# Fitting a nanobody to the loops of a STAS/SEC14 domain

A site made mostly of loops poses an awkward chemical problem: its polar groups are comfortable in water, and a binder has to compensate for every one it buries. The target here, a STAS/SEC14 domain-containing protein from Arthrobacter, presented such a surface to a nanobody (VHH).

Target sequence: MGRVAGAVDAAAADISRSGDGIISVDLPRGAAFTDEVAVSTSSQLQVLSGGRPCRVLMRLKGVASISRMARSMLGRQTNASAIALVGESPVDRVIANFVLGAEPSDCPVRYFDSEPQALEWLERDNAA

Starting nanobody: EVQLVESGGGLVQAGGSLRLSCVASGITISNKRMAWYRQPPGNERDWVATIWDSTTNYADSVKGRFTVSRDNAKNTLYLQMNSLEPEDTATYYCWDMKNNIWGQGTLVTVSS

Structure prediction before any mutation:
Amino acid sequence: MGRVAGAVDAAAADISRSGDGIISVDLPRGAAFTDEVAVSTSSQLQVLSGGRPCRVLMRLKGVASISRMARSMLGRQTNASAIALVGESPVDRVIANFVLGAEPSDCPVRYFDSEPQALEWLERDNAA
Amino acid sequence: EVQLVESGGGLVQAGGSLRLSCVASGITISNKRMAWYRQPPGNERDWVATIWDSTTNYADSVKGRFTVSRDNAKNTLYLQMNSLEPEDTATYYCWDMKNNIWGQGTLVTVSS
Repeated sequence: MGRVAGAVDAAAADISRSGDGIISVDLPRGAAFTDEVAVSTSSQLQVLSGGRPCRVLMRLKGVASISRMARSMLGRQTNASAIALVGESPVDRVIANFVLGAEPSDCPVRYFDSEPQALEWLERDNAA
Repeated sequence: EVQLVESGGGLVQAGGSLRLSCVASGITISNKRMAWYRQPPGNERDWVATIWDSTTNYADSVKGRFTVSRDNAKNTLYLQMNSLEPEDTATYYCWDMKNNIWGQGTLVTVSS
């Protein structure tokens, strides 16, 4: 599962499913999580999950911004059963805080500065 | 305290029907994302159906035979199971996705 387009094509997030059923969402470094990317991501989650509730790992690493619509769509207009936001920088934390301030999601959403901890949290759910 | 209590399970012959209920307390389930899962004997819990507002999704193995619905006035989620097969034998659980709360389950046994 590779990227379809070059680094400046903000219409594509890299979305893949692991063998354990967790769906990972990545954007190129410096990319914006725009309205278009949010809609595309939600559609891809539906396809990859087959309509089944899915656990999502979203890596914020290098993401420059997130739109209001994208913020409100996380946890509300996806079939995610839990969303872990993983970041490493102060900018990632600011973006995470912006997302977490959106209200309310239809599933648990949490920020982690450690991917192993995020995966551990996602694995505690016995759904999906 | 939030609780989900399933009922309506039992022994049924293949080809038969059952209606399961999941009564919620401590939360209002209207317009919430809820799901049914089942755990066959000796196997892992597996997805059956999800209801989200008015949208429903079903596992391929139950499409056309099972219907999920809810009654907002009774704060109750339902699973209508028709044309039951021995492979449907399992403990059935309802799940509140937002709060990650499961019921205790209700056993369905389908005899051949």

All structures and outcomes below were computed, and none came from an assay. Numbering runs sequentially along each chain, without an antibody scheme. Each round mutated the nanobody and was compared with the baseline, the best design up to that point.

## The CDR surface

Round 1 put lysine in place of Arg33 in CDR1 and aspartate in place of Asn100 in CDR3. The starting nanobody had no reliable placement on the target, so none of its residues had assignable contacts. The resulting complex was predicted to be looser than the baseline's. The variant could not be placed either, leaving the cause unknown.

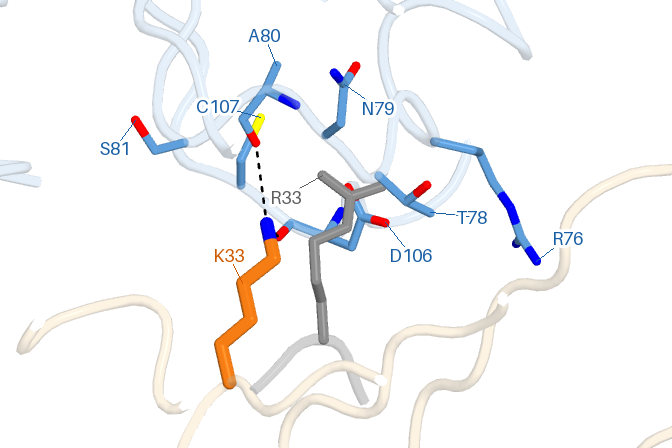
Lysine in place of Arg33 near target Thr78, Ala80 and Asp106, with the old side chain gray, the new one orange and target residues blue. Only one of the repeated predictions is pictured each time, with dashes for its possible hydrogen bonds; the description keeps to bonds found in a majority of the models.

Round 2 tried isoleucine in place of Arg33 and leucine in place of Met97 in CDR3. This variant was expected to lose affinity. Two branched hydrophobic side chains brought no definite binding mode.

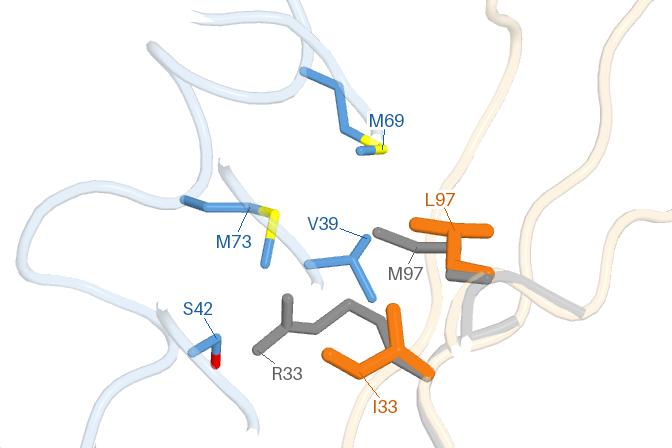
Ile33 and Leu97 near target Val39, Met69 and Met73, with the old binder laid onto the new pose.

Round 3 made one mutation, isoleucine in place of Asn100. Predicted affinity was compromised. The swap removed a hydrogen-bonding amide, but no trustworthy pose showed whether that mattered.

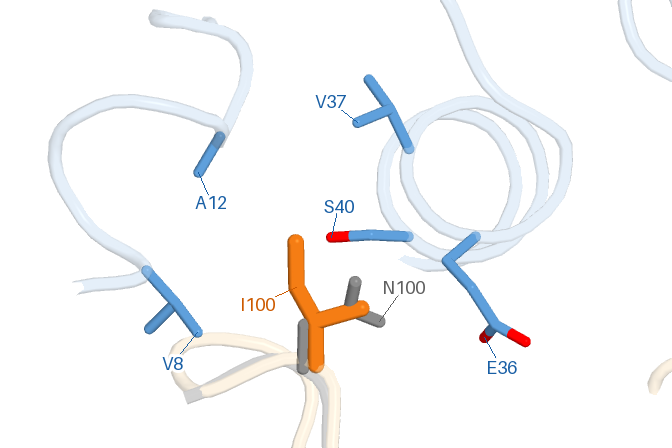
Isoleucine in place of Asn100 near target Val8, Glu36 and Val37, with the old binder superimposed.

Round 4 combined serine in place of Asn57 in CDR2 with phenylalanine in place of Met97. The prediction was a probable impairment. Docking remained uncertain, and neither the shorter side chain nor the added ring could be singled out.

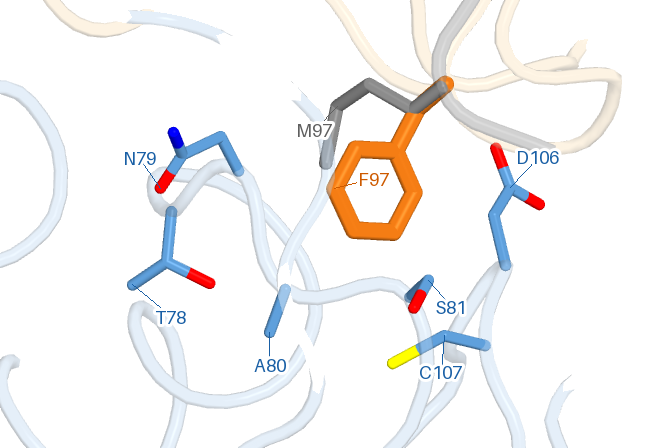
Phenylalanine in place of Met97 near target Ser81, Asp106 and Cys107, with the old binder superimposed.

Round 5 introduced arginine in place of Asn57 and threonine in place of Trp95 in CDR3. As a result, computed affinity decreased. The pair added a charge and removed a large aromatic surface without settling the pose.

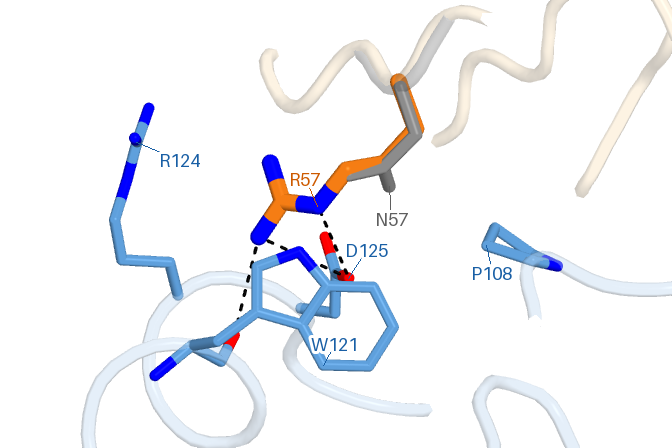
Arginine in place of Asn57 near target Trp121, Arg124 and Asp125, with the old binder superimposed.

Round 6 used valine in place of Arg33 and arginine in place of Lys98 in CDR3. The modelled complex was likely looser than the baseline's, with no dependable contacts to explain why.

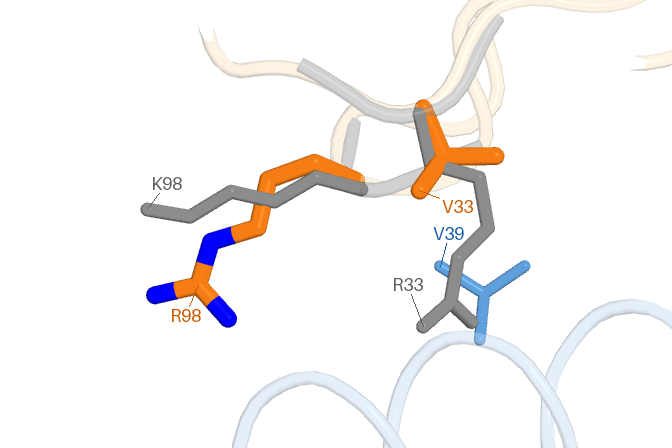
Val33 and Arg98 with target Val39, the old binder superimposed.

Round 7 paired serine in place of Thr50 in CDR2 with tyrosine in place of Lys98. The variant was predicted to lose affinity. Its orientation on the target stayed unresolved.

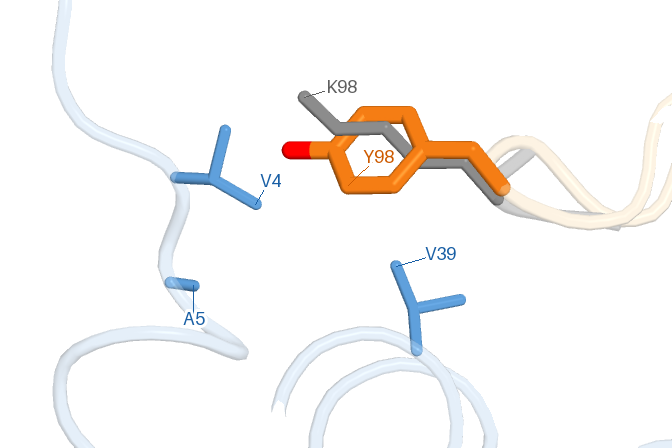
Tyrosine in place of Lys98 near target Val4, Ala5 and Val39, with the old binder superimposed.

Round 8 tested glutamate in place of Trp95. Affinity was computed to be compromised. Trading a broad ring for a strongly hydrated acid may have cost packing surface, though the geometry was too uncertain to confirm it.

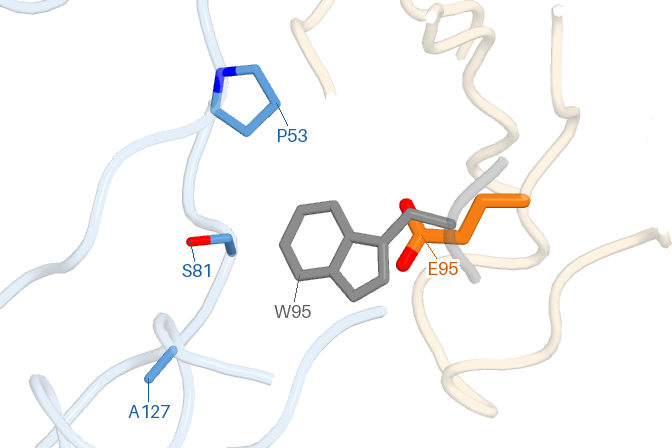
Glutamate in place of Trp95 near target Pro53, Ser81 and Ala127.

Round 9 put tyrosine in place of Arg33 and asparagine in place of Thr50. Modelling indicated a probable impairment. No credible pose emerged, and the starting sequence remained the baseline.

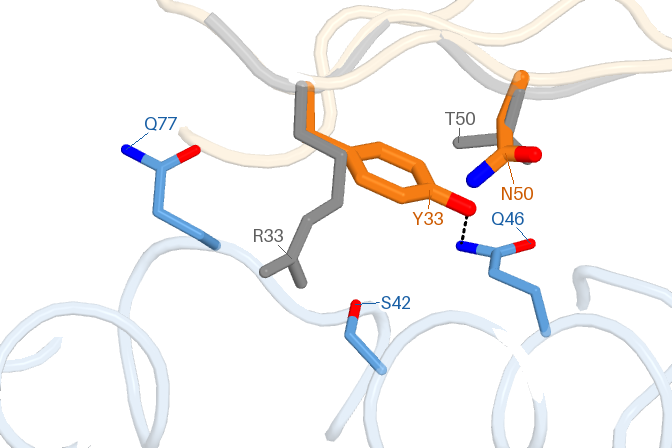
Tyr33 and Asn50 near target Ser42, Gln46 and Gln77, with the old binder superimposed.

Round 10 combined lysine in place of Arg33 with isoleucine in place of Met97. With these mutations, predicted affinity increased greatly, and both were carried forward. A well-defined pose appeared, in which Lys33 hydrogen-bonded to the backbone of target Thr78 and Ala80 and lay against target Asp106. Ile97 nestled against target Pro53, Ser81 and Cys107.

Loops often leave backbone carbonyls exposed, which plausibly suited lysine's compact ammonium group, while isoleucine supplied nonpolar packing nearby. Lys33 had also appeared in round 1, however, so its presence did not guarantee a gain.

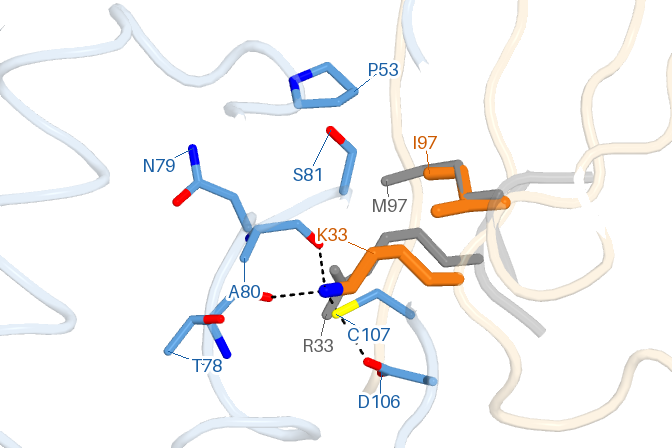
Lys33 and Ile97 among target Pro53, Thr78, Ala80, Ser81, Asp106 and Cys107.

## CDR1 and the CDR2 flank

Round 11 placed asparagine in place of Lys32, a CDR1 residue with no consistent target contact. The complex was predicted to be tighter, and this became the baseline. Asn32 found no steady partner either, and the binder's Lys98 lost a hydrogen bond to the backbone of target Ser105. The contacts did not explain the gain.

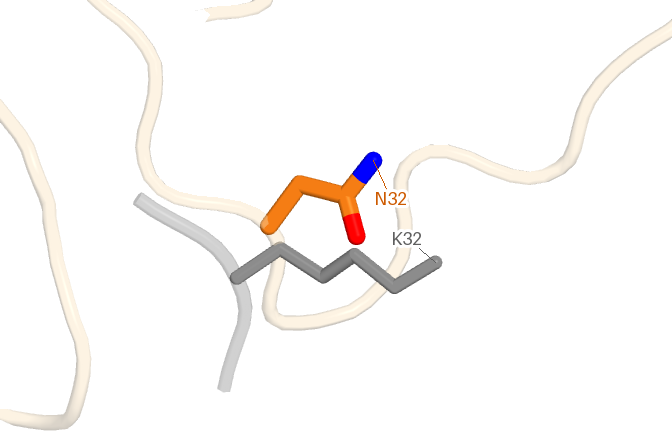
Asparagine in place of Lys32, with no target residue close enough to draw.

Round 12 tried serine in place of Asn57, which had rested against target Gly51. The variant was expected to lose much of its affinity. Ser57 made no lasting contact, the pose shifted, and the binder's Trp52 came away from target Gln77. Serine was probably too short to steady this edge of the interface.

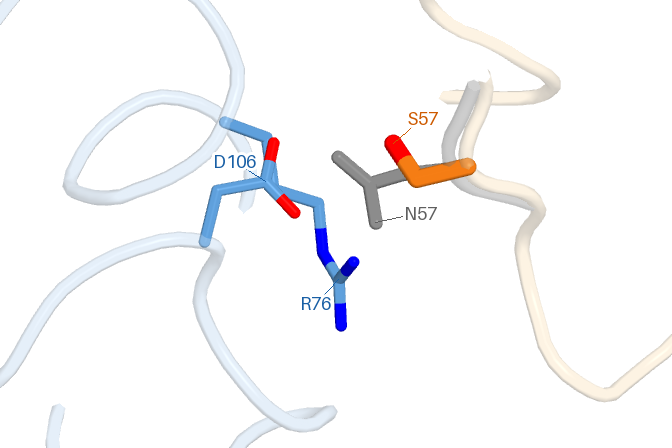
Serine in place of Asn57 with target Arg76 and Asp106, the old binder superimposed.

Round 13 put aspartate in place of both Asn57 and Lys98. Asn57 had touched target Gly51, while Lys98 had lain against target Asp106 and shared a backbone-to-backbone hydrogen bond with it. Predicted affinity was severely compromised, and the nanobody no longer docked reliably. Repulsion between the new Asp98 and target Asp106 was a plausible cause, though either mutation could have contributed.

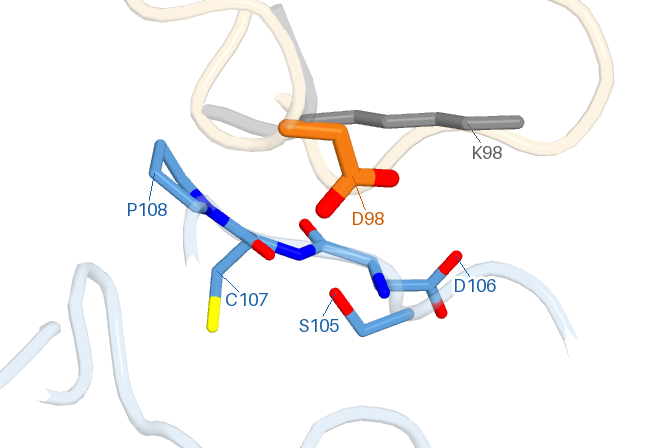
Aspartate in place of Lys98 near target Ser105, Asp106 and Pro108, with the variant laid onto the earlier pose.

Round 14 tested asparagine in place of Trp52, whose ring had covered target Gln77, Thr78 and Asn79. The computed verdict was a probable impairment, and a large one. The pose became indeterminate. Even a polar loop offers flat peptide groups and methylenes to pack against, and a small amide presumably could not span them as the indole had.

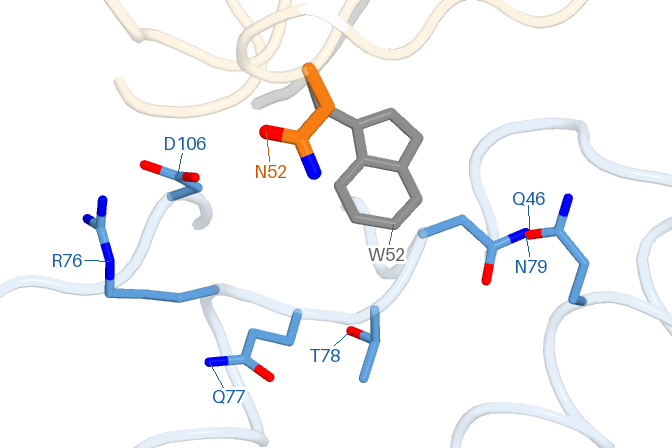
Asparagine in place of Trp52 near target Gln77, Thr78 and Asn79, laid onto the earlier pose.

Round 15 combined leucine in place of Ile29, which had no regular target partner, with arginine in place of Trp52, the ring on that same loop. Modelled affinity fell sharply as a result, and no dependable pose survived. Together with round 14, this suggested that a long, flexible side chain was no substitute for the ring, although Leu29 was never tested separately.

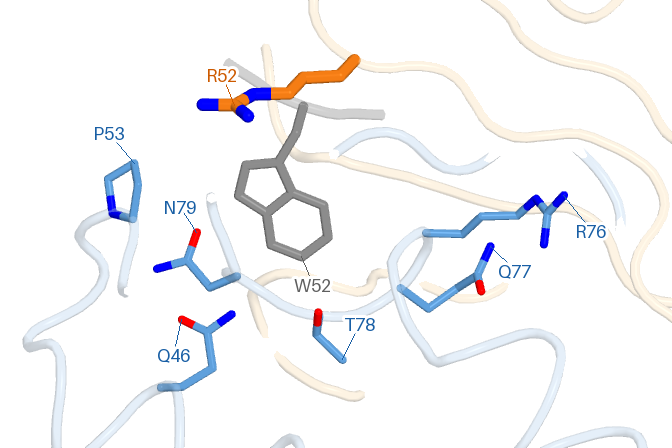
Arginine in place of Trp52 near target Gln46, Arg76, Gln77 and Asn79.

## Around target Asp106 and Pro53

Round 16 introduced asparagine in place of Lys33 and leucine in place of Lys98. Both lysines had contacted target Asp106, and Lys33 had also bonded to the backbone of target Thr78 and Ala80. The complex was predicted to be far looser than the baseline's, and its geometry became uncertain. Likely costs included asparagine's shorter reach and the removal of two positive charges beside an acid.

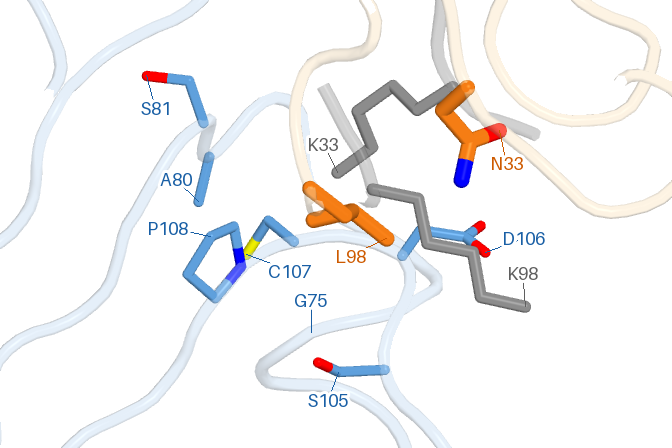
Asn33 and Leu98 near target Gly75, Ala80 and Asp106, laid onto the earlier pose.

Round 17 put methionine back in place of Ile97, which had touched target Pro53, Ser81 and Cys107. This variant was expected to lose affinity. Met97 still met target Pro53 and Ser81 but missed Cys107. The reversion isolated a contribution from isoleucine, whose stiffer, branched shape probably fitted this patch better.

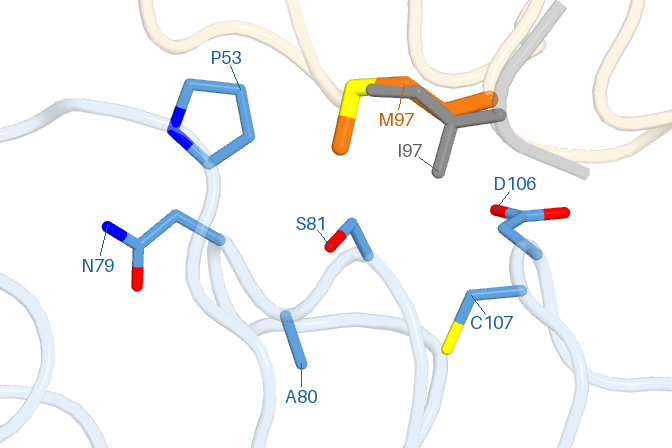
Methionine in place of Ile97 near target Pro53, Ser81 and Cys107.

Round 18 paired asparagine in place of Lys33, the partner of the target's Thr78 and Ala80 backbone, with leucine in place of Asn100, which had only grazed target Pro108 and Asp125. Computed affinity was badly compromised, and the variant could not be positioned with confidence. Rounds 16 and 18 shared the loss of Lys33, making it the leading suspect, though neither isolated it.

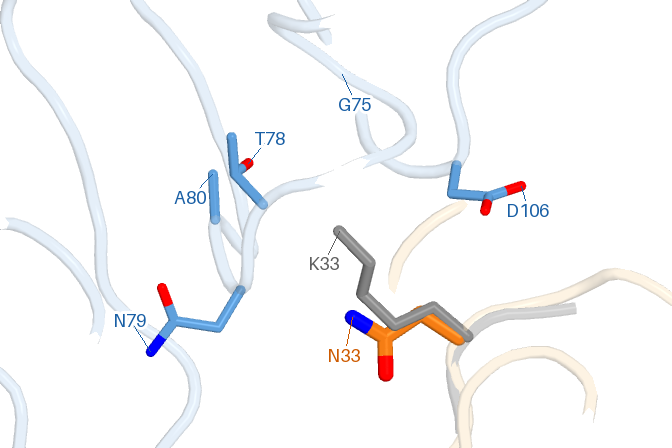
Asparagine in place of Lys33 near target Thr78, Ala80 and Asp106, laid onto the earlier pose.

Round 19 used isoleucine in place of Thr50, which had just brushed target Pro53, and arginine in place of Lys98, the backbone partner of target Asp106. The prediction was a probable improvement, and both mutations were kept. Ile50 packed against target Pro53 and Asn79. Arg98 preserved the contacts with target Asp106 and added a salt bridge to it, despite approaching the like charge of target Arg76.

Elsewhere, the binder's Lys33 gained a hydrogen bond to the backbone of target Gly75 and bonded through its own backbone to target Asp106, while Trp52 reached target Gln46. Fuller packing, the salt bridge or both could account for the gain. Arg98 had been part of a losing pair in round 6, but alongside Val33 and on a baseline with no settled pose.

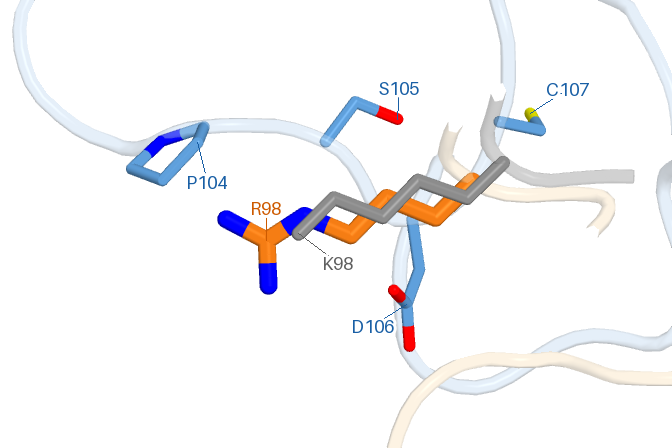
Arginine in place of Lys98 near target Pro104, Ser105, Asp106 and Cys107.

## The whole interface

The round 19 design was the best overall, with predicted binding far better than the start's. It carried Asn32, Lys33, Ile50, Ile97 and Arg98, and its interface was modelled with confidence.

Final nanobody: EVQLVESGGGLVQAGGSLRLSCVASGITISNNKMAWYRQPPGNERDWVAIIWDSTTNYADSVKGRFTVSRDNAKNTLYLQMNSLEPEDTATYYCWDIRNNIWGQGTLVTVSS

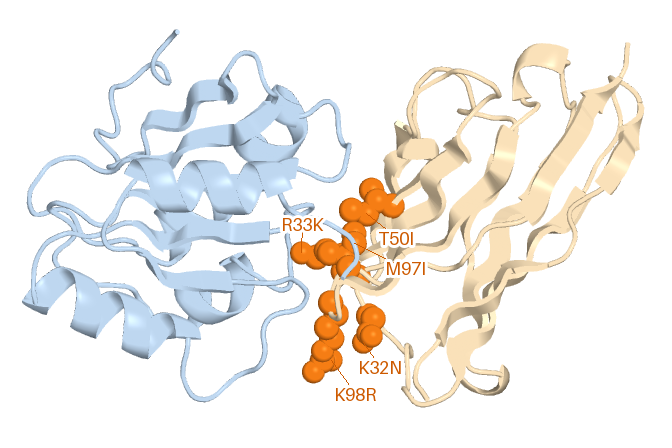
The final complex, with the target pale blue, the binder pale orange and side chains that differ from the start as orange spheres.

The predictions favored a binder that combined hydrogen bonds to the target's loop backbone with close packing around them. That meant lysine at 33 for the backbone of target Gly75, Thr78 and Ala80, a broad aromatic at 52 across target Gln77 to Asn79, and branched hydrophobics at 50 and 97, the first on target Pro53 and the second on target Ser81 and Cys107. A long cation at 98 suited target Asp106, and asparagine at 57 hydrogen-bonded to target Gln46 and the Gly51 backbone. Single mutations supported the choices at 52, 57 and 97, plus the unexplained Asn32, while the evidence at 33, 50 and 98 came from pairs.

Unchanged residues completed the modelled surface. Framework Tyr37 and Trp47 pressed on target Pro53, Asp46 formed a salt bridge with target Arg52, and Trp102 met target Ala127. In CDR3, Trp95 rested on target Ser81 and Asn100 bonded to the backbone of target Asn126.

The predictions argued against giving up the ring at binder position 52 or 95, shortening Asn57, or returning to flexible methionine at 97. They also disfavored every variant that removed the positive charge at 33 or 98.